The target was a response regulatory domain-containing protein from Candidatus Schekmanbacteria.

Target sequence: MEEKKSVLIVEDDDLYRDFLIKYFTKRSFEVTAVQNGLEGFNEVEKKEFDLVLTDIRMPVMDGIEFLKKLKDNNKTPKVVVLTAYGEMNSYVKVLNLGAFDYLHKPVDINELSAVVDKILGL

Starting nanobody, numbered sequentially along the chain: QVQLQESGGGLVQPGGSLRLSCAASGSTSSIDLMGWYRQAPGKQRELVAAIFTDGVAYYADSVKGRFTISRDNAKNTVYLQMNSLKPEDTAVYYCTADLDLGLNLYWGQGTQVTVSS

Predicted structure:
Amino acid sequence: MEEKKSVLIVEDDDLYRDFLIKYFTKRSFEVTAVQNGLEGFNEVEKKEFDLVLTDIRMPVMDGIEFLKKLKDNNKTPKVVVLTAYGEMNSYVKVLNLGAFDYLHKPVDINELSAVVDKILGL
Amino acid sequence: QVQLQESGGGLVQPGGSLRLSCAASGSTSSIDLMGWYRQAPGKQRELVAAIFTDGVAYYADSVKGRFTISRDNAKNTVYLQMNSLKPEDTAVYYCTADLDLGLNLYWGQGTQVTVSS
């Protein structure tokens, strides 16, 4: 019996967040979705996630601050960062903060599928 | 099998509008996600917009607020309304139908959109 994987989606854009919820639900994930890094950190404190998908630019707490807070509190979930083209310095920072991987926006569905398969061990 | 036929491309002035259409035929009952990618000369192909059967949609940041994706499930047709067009929107636009969330993706032949004075 295969264990259902869990994902935390940290995304402030309502339409994109809804799209990702539907994508991961259809991929049989247990989905939790929040709007900023502070809410994301609070959820990571409550339980472990197999995947955390976070944007960099967000209000309240951005993705860099979020990753830093995870690291400072010894939280080590697999974090995949969504980065815009031209944010090259930011994604280097997130990799140095221990991010598992990154995807360029706009996210190619094939690339998203490949990252999910990597997490599932496929 | 699924076949995709795009239409509606062309030449338009900056600030203008175009509406792209893509009709799907064949084994269409299993199509859940349809969308549009584009590829500009010398650039990588990028997702522009995608929409599930129930209307949940995604837009690339570069087109958000200017483009609207919609679909007519009875006609198996997806539309891309493109407003406030800019020269950087110039590309070949490809319709896609996704039967398995990125694992079984069908592509149309592409339609040229050119935004130029």
């Amino acid at each position: 019996m295969e264990e259902k994987k869990s994902v935390l989606i940290v995304e402030d854009d309502d339409l994109y967040r809804d799209f990702l919820i539907k994508y991961f639900t259809k991929r049989s994930f247990e989905v939790t979705a929040v709007q900023n890094g502070l809410e994301g950190f609070n959820e990571v404190e409550k339980k472990e996630f197999d995947l955390v998908l976070t944007d960099i630019r967000m209000p309240v707490m951005d993705g860099i601050e979020f990753l830093k807070k995870l690291k400072d509190n010894n939280k080590t979930p697999k974090v995949v960062v969504l980065t815009a083209y031209g944010e090259m310095n930011s994604y280097v920072k997130v990799l140095n903060l221990g991010a598992f991987d990154y995807l360029h926006k706009p996210v190619d569905i094939n690339e998203l599928s490949a990252v999910v398969d990597k997490i599932l061990g496929l | 099998q699924v076949q995709l036929q795009e239409s509606g491309g062309g030449l338009v002035q900056p600030g203008g509008s175009l509406r792209l259409s893509c009709a799907a035929s064949g084994s269409t009952s299993s199509i859940d996600l349809m969308g549009w990618y584009r590829q500009a000369p010398g650039k990588q192909r990028e997702l522009v917009a995608a929409i599930f059967t129930d209307g949940v949609a995604y837009y690339a940041d570069s087109v958000k607020g200017r483009f609207t994706i919609s679909r007519d499930n009875a006609k198996n047709t997806v539309y891309l309304q493109m407003n406030s067009l800019k020269p950087e929107d110039t590309a070949v636009y490809y319709c896609t139908a996704d039967l398995d969330l990125g694992l079984n993706l069908y592509w149309g032949q592409g339609t040229q959109v050119t935004v130029s004075s």

Nothing was tested at the bench, so all structures and effects on binding are computed predictions.

The first design changed V to F at position 56, in the nanobody's CDR2, and the predicted effect was negative. Neither the starting nanobody nor this variant could be placed on the target with confidence, so no contacts could explain the result.

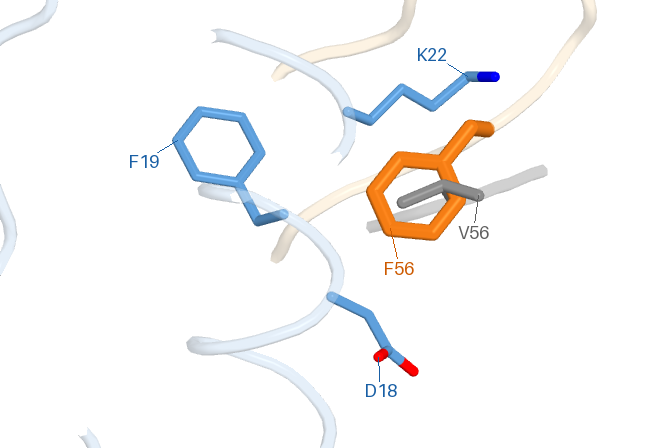
V to F at position 56 near target D18, F19 and K22, with the old side chain gray, the new one orange and target residues blue. In every panel, a dashed line is a polar contact in that particular model; the description keeps to bonds found in a majority of the models.

Y to R at position 58 in CDR2, together with L to K at position 101 in CDR3, also had a negative predicted effect. Two hydrophobic side chains became positively charged, and the binding mode stayed uncertain.

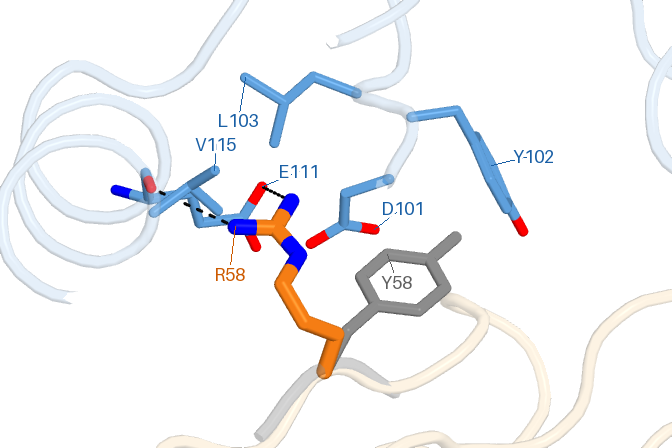
Y to R at position 58 near target D101, Y102 and L103, with the old binder overlaid on the new pose.

For D to W at position 32, in CDR1, the prediction was negative. Trading a small acid for a large aromatic ring gave no reliable interface to interpret.

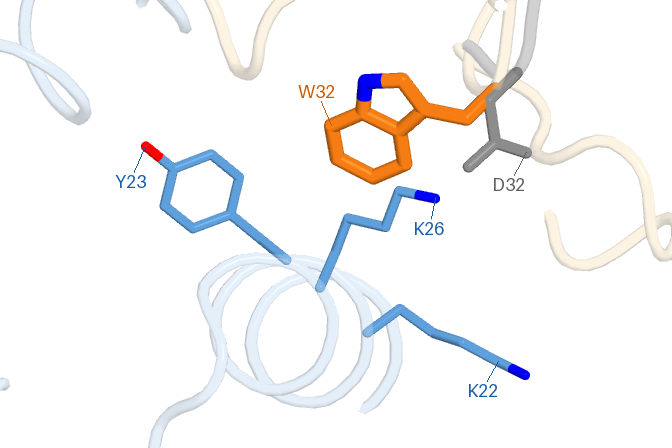
D to W at position 32, beside target K22, Y23 and K26.

Next came Y to W at position 58, with a negative predicted effect. The larger ring left the nanobody's placement unresolved.

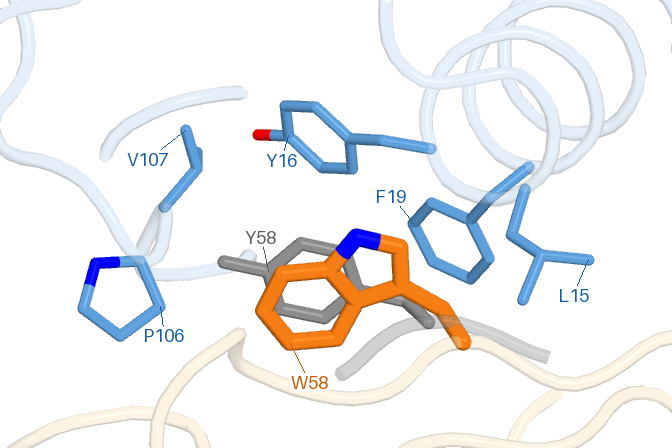
Y to W at position 58, with target Y16, F19 and P106.

Pairing D to Y at position 54 in CDR2 with L to W at position 101 gave a negative prediction. Again there was no trustworthy complex, and the two substitutions could not be judged separately.

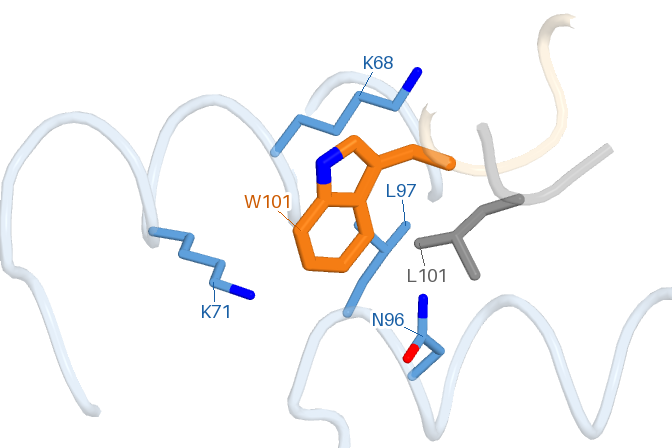
L to W at position 101 near target K68, K71 and L97, with the old binder overlaid on the new pose.

The predicted effect of D to Y at position 32 was negative. Like tryptophan, tyrosine removed the charge there without settling how the nanobody docked.

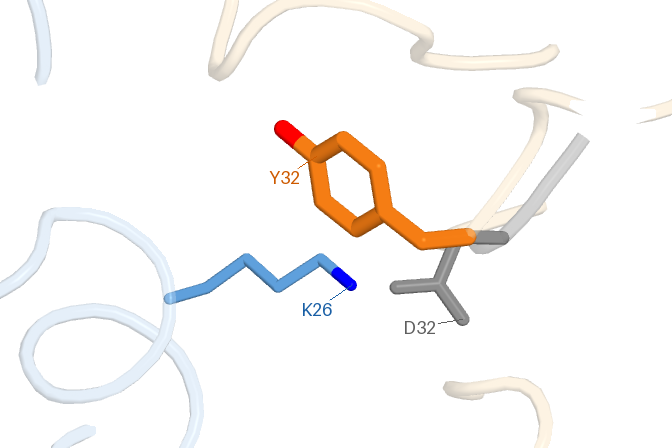
D to Y at position 32, beside target K26.

Another design combined Y to R at position 58 with Y to W at position 59, both in CDR2, for a negative predicted effect. Its placement was uncertain too, and the starting sequence remained the best design so far.

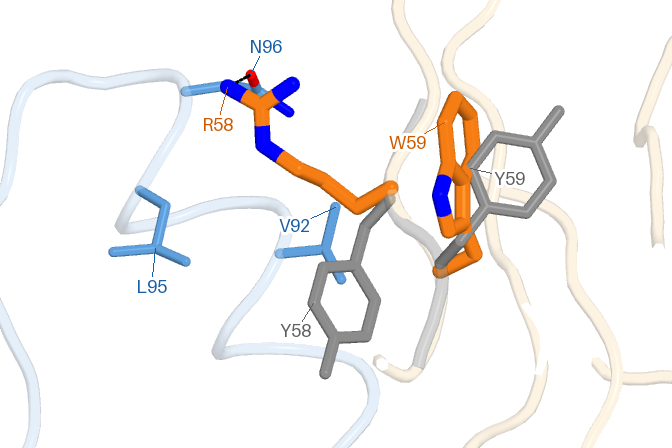
Y to R at position 58 and Y to W at position 59 near target V92, L95 and N96, with the old binder overlaid on the new pose.

With L to I at position 105, in CDR3, the predicted effect was positive. The model now placed the nanobody confidently, with I105 just grazing target N110. So light a contact hardly explained the gain, although isoleucine branches closer to the backbone and may have altered the loop's preferred shape. The substitution was carried forward.

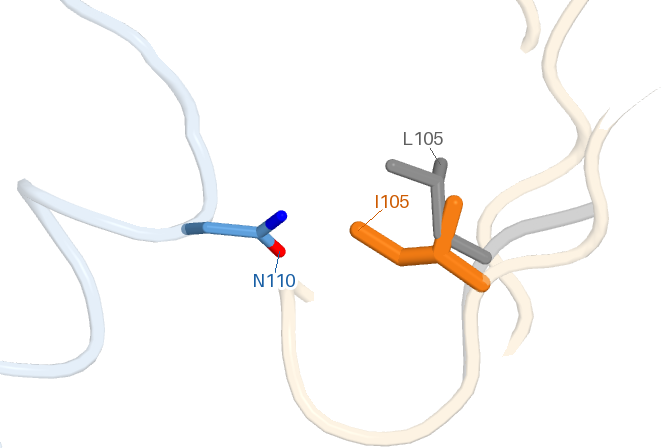
L to I at position 105, beside target N110.

L to R at position 103, also in CDR3, had a strongly positive predicted effect. The leucine had only brushed target D117, whereas the arginine packed against target R27. Arginines can stack, but their like charges made this an unconvincing explanation on its own.

The wider changes may have mattered more. In the nanobody's framework, Y37 gained a hydrogen bond to the backbone of target I109, and R45 formed a salt bridge with target D108. The backbone of nanobody L101 also switched its hydrogen bond from target S113 to Y23. This became the best design so far.

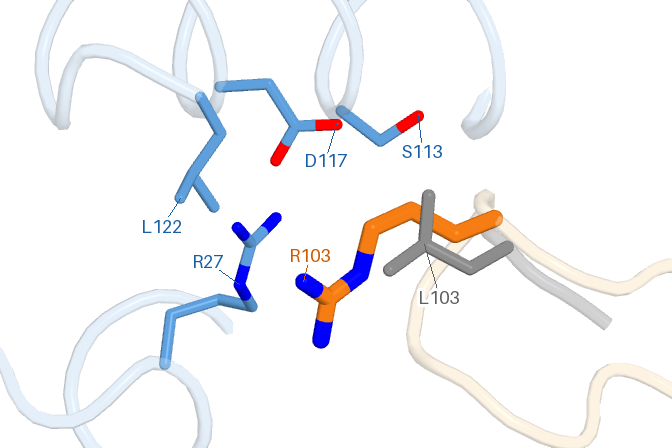
L to R at position 103, with target R27, S113 and D117.

Changing F to Y at position 52, in CDR2, was strongly negative in the prediction. The phenylalanine had packed against target F19, K22, Y23 and K26, and the tyrosine lost touch with Y23. The nanobody's Y37 hydrogen bond and R45 salt bridge disappeared as well, while its L101 backbone regained the bond to target S113. The added hydroxyl probably fitted poorly among the target's rings and lysine stems, shifting the whole interface.

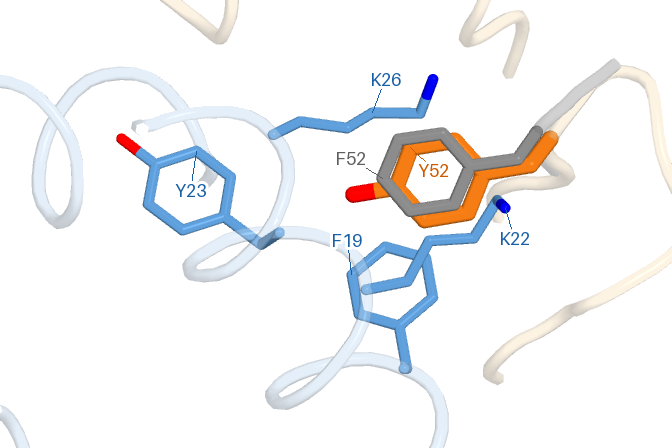
F to Y at position 52, among target F19, K22, Y23 and K26.

The prediction for L to F at position 101 was negative. Both side chains packed against target Y23, K26 and R27, and the variant kept the backbone hydrogen bond to Y23 while adding one to S113. The contacts did not account for the decline, and the leucine stayed.

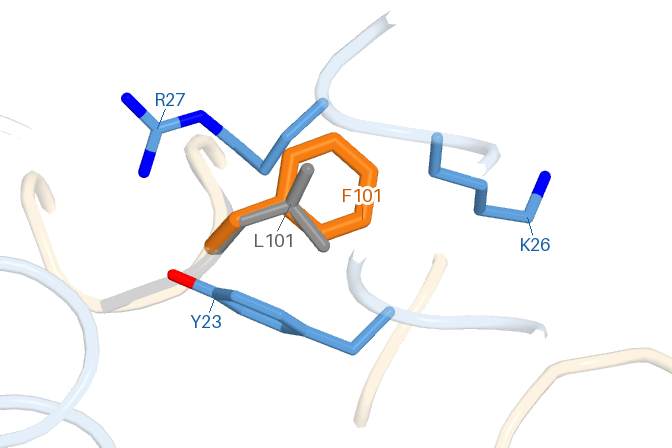
L to F at position 101, against target Y23, K26 and R27.

A design with F to L at position 52 had a large negative predicted effect. Where phenylalanine had nestled among target F19, K22, Y23 and K26, leucine left the nanobody without a dependable placement. Taken with the tyrosine result, this suggested that the site needed a flat aromatic ring with no polar tip.

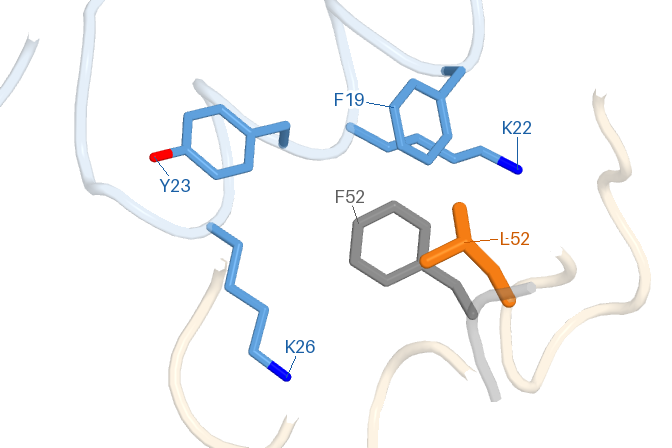
F to L at position 52, with target F19, K22, Y23 and K26.

D to Q at position 54 and R to N at position 103 together had a strongly negative predicted effect. Nanobody D54 had packed against target K22 and formed a salt bridge with it, while nanobody R103 had rested on target R27. With neutral amides at both positions, the model lost confidence in the complex. Either substitution, or both, could have been responsible.

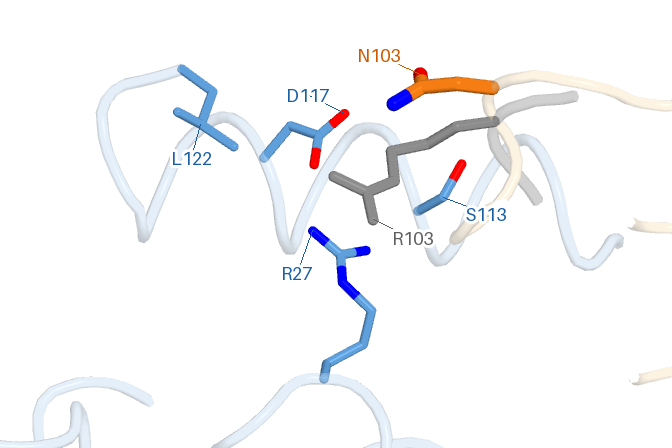
R to N at position 103 near target R27 and D117, with the variant overlaid on the earlier design's pose.

In CDR1, D to Y at position 32 plus L to F at position 33 gave a sharply negative prediction. The aspartate had packed against target K26 and paired with its charge, and the leucine had contacted target F19 and I109. The variant could not be docked reliably. Loss of the salt bridge and crowding by the new rings were both plausible causes, but this design did not separate them.

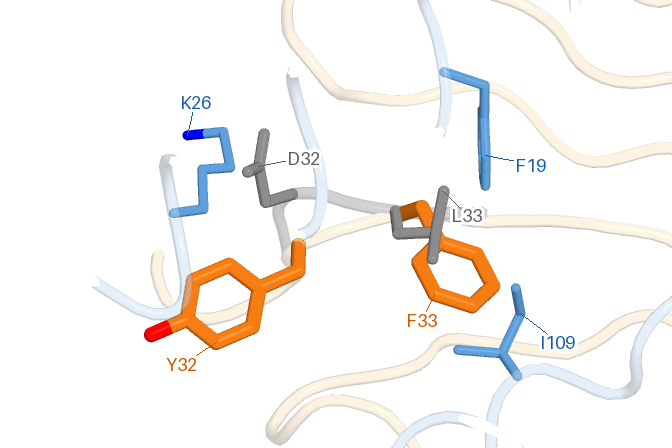
D to Y at position 32 and L to F at position 33 near target F19, K26 and I109, with the variant overlaid on the earlier design's pose.

A to V at position 57 and Y to M at position 58, both in CDR2, had a positive predicted effect. The alanine had skimmed target L15 and F19, whereas the valine packed properly against L15. Methionine kept the tyrosine's contacts with target Y16 and F19, but gave up its packing on P106 and its hydrogen bond to the V107 backbone. Nanobody D54 also stopped packing on target K22, though their salt bridge survived.

A closer hydrophobic fit along this target helix may have outweighed those losses. Neither substitution was tried alone, and both were carried forward.

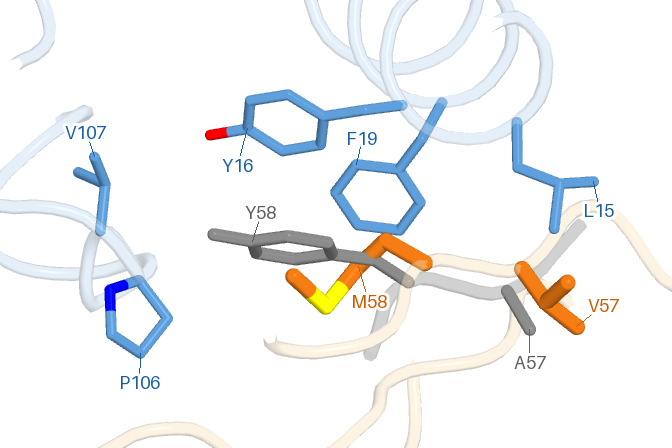
A to V at position 57 and Y to M at position 58, with target L15, Y16, F19, P106 and V107.

For G to A at position 102, in CDR3, the predicted effect was negative. Glycine had lightly touched target I109, N110 and S113, and alanine packed more firmly on I109 and N110. Its neighbors in the loop lost out, however: L101 gave up its backbone hydrogen bond to target Y23, R103 its packing on target R27, and I105 its packing on target N110. The extra methyl group probably displaced the loop or restricted its backbone.

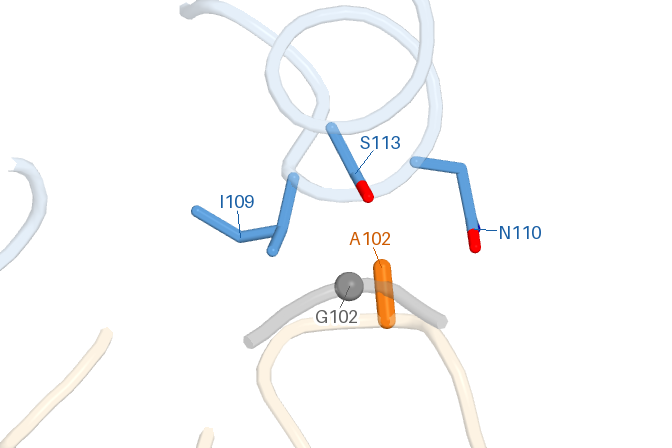
G to A at position 102, beside target I109, N110 and S113.

D to V at position 54 had a strongly negative predicted effect. Valine could not replace the aspartate's salt bridge with target K22, and no credible placement remained. This suggested that the charge mattered, consistent with the earlier design carrying glutamine there.

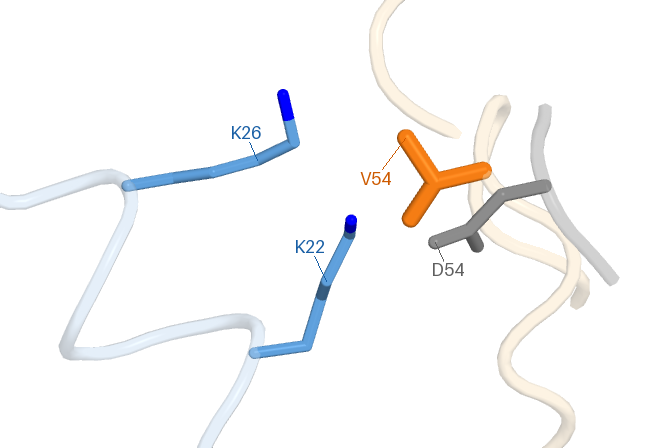
D to V at position 54 near target K22 and K26, with the variant overlaid on the earlier design's pose.

The best design overall carried A to V at position 57, Y to M at position 58, L to R at position 103 and L to I at position 105. Its predicted improvement over the start was large, and its interface was modelled with confidence.

Final sequence: QVQLQESGGGLVQPGGSLRLSCAASGSTSSIDLMGWYRQAPGKQRELVAAIFTDGVVMYADSVKGRFTISRDNAKNTVYLQMNSLKPEDTAVYYCTADLDLGRNIYWGQGTQVTVSS

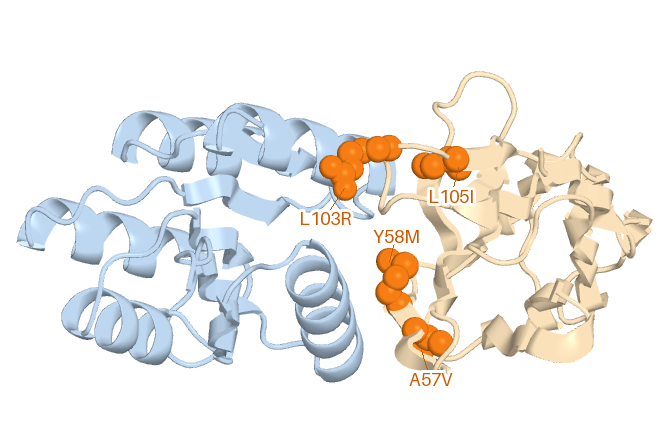
The final complex, with the target pale blue, the binder pale orange and side chains that differ from the start as orange spheres.

The predictions favored hydrophobic cover for the target helix bearing L15, Y16, F19 and Y23. Phenylalanine at nanobody position 52 was central, supported by L33, A50, V56, V57, M58 and Y59. Acids at nanobody positions 32 and 54 matched target K26 and K22. The framework contributed too, with Y37 and L47 against target I109, A60 on target P106, and K64 paired with target D13.

In CDR3, the predictions favored leucine at 101 against target Y23, K26 and R27, glycine at 102, arginine at 103 and isoleucine at 105 beside target N110. They argued against tyrosine or leucine at nanobody position 52, removing the charge at 54, aromatic replacements in CDR1, and extra bulk at 101 or 102, even where it added a local contact.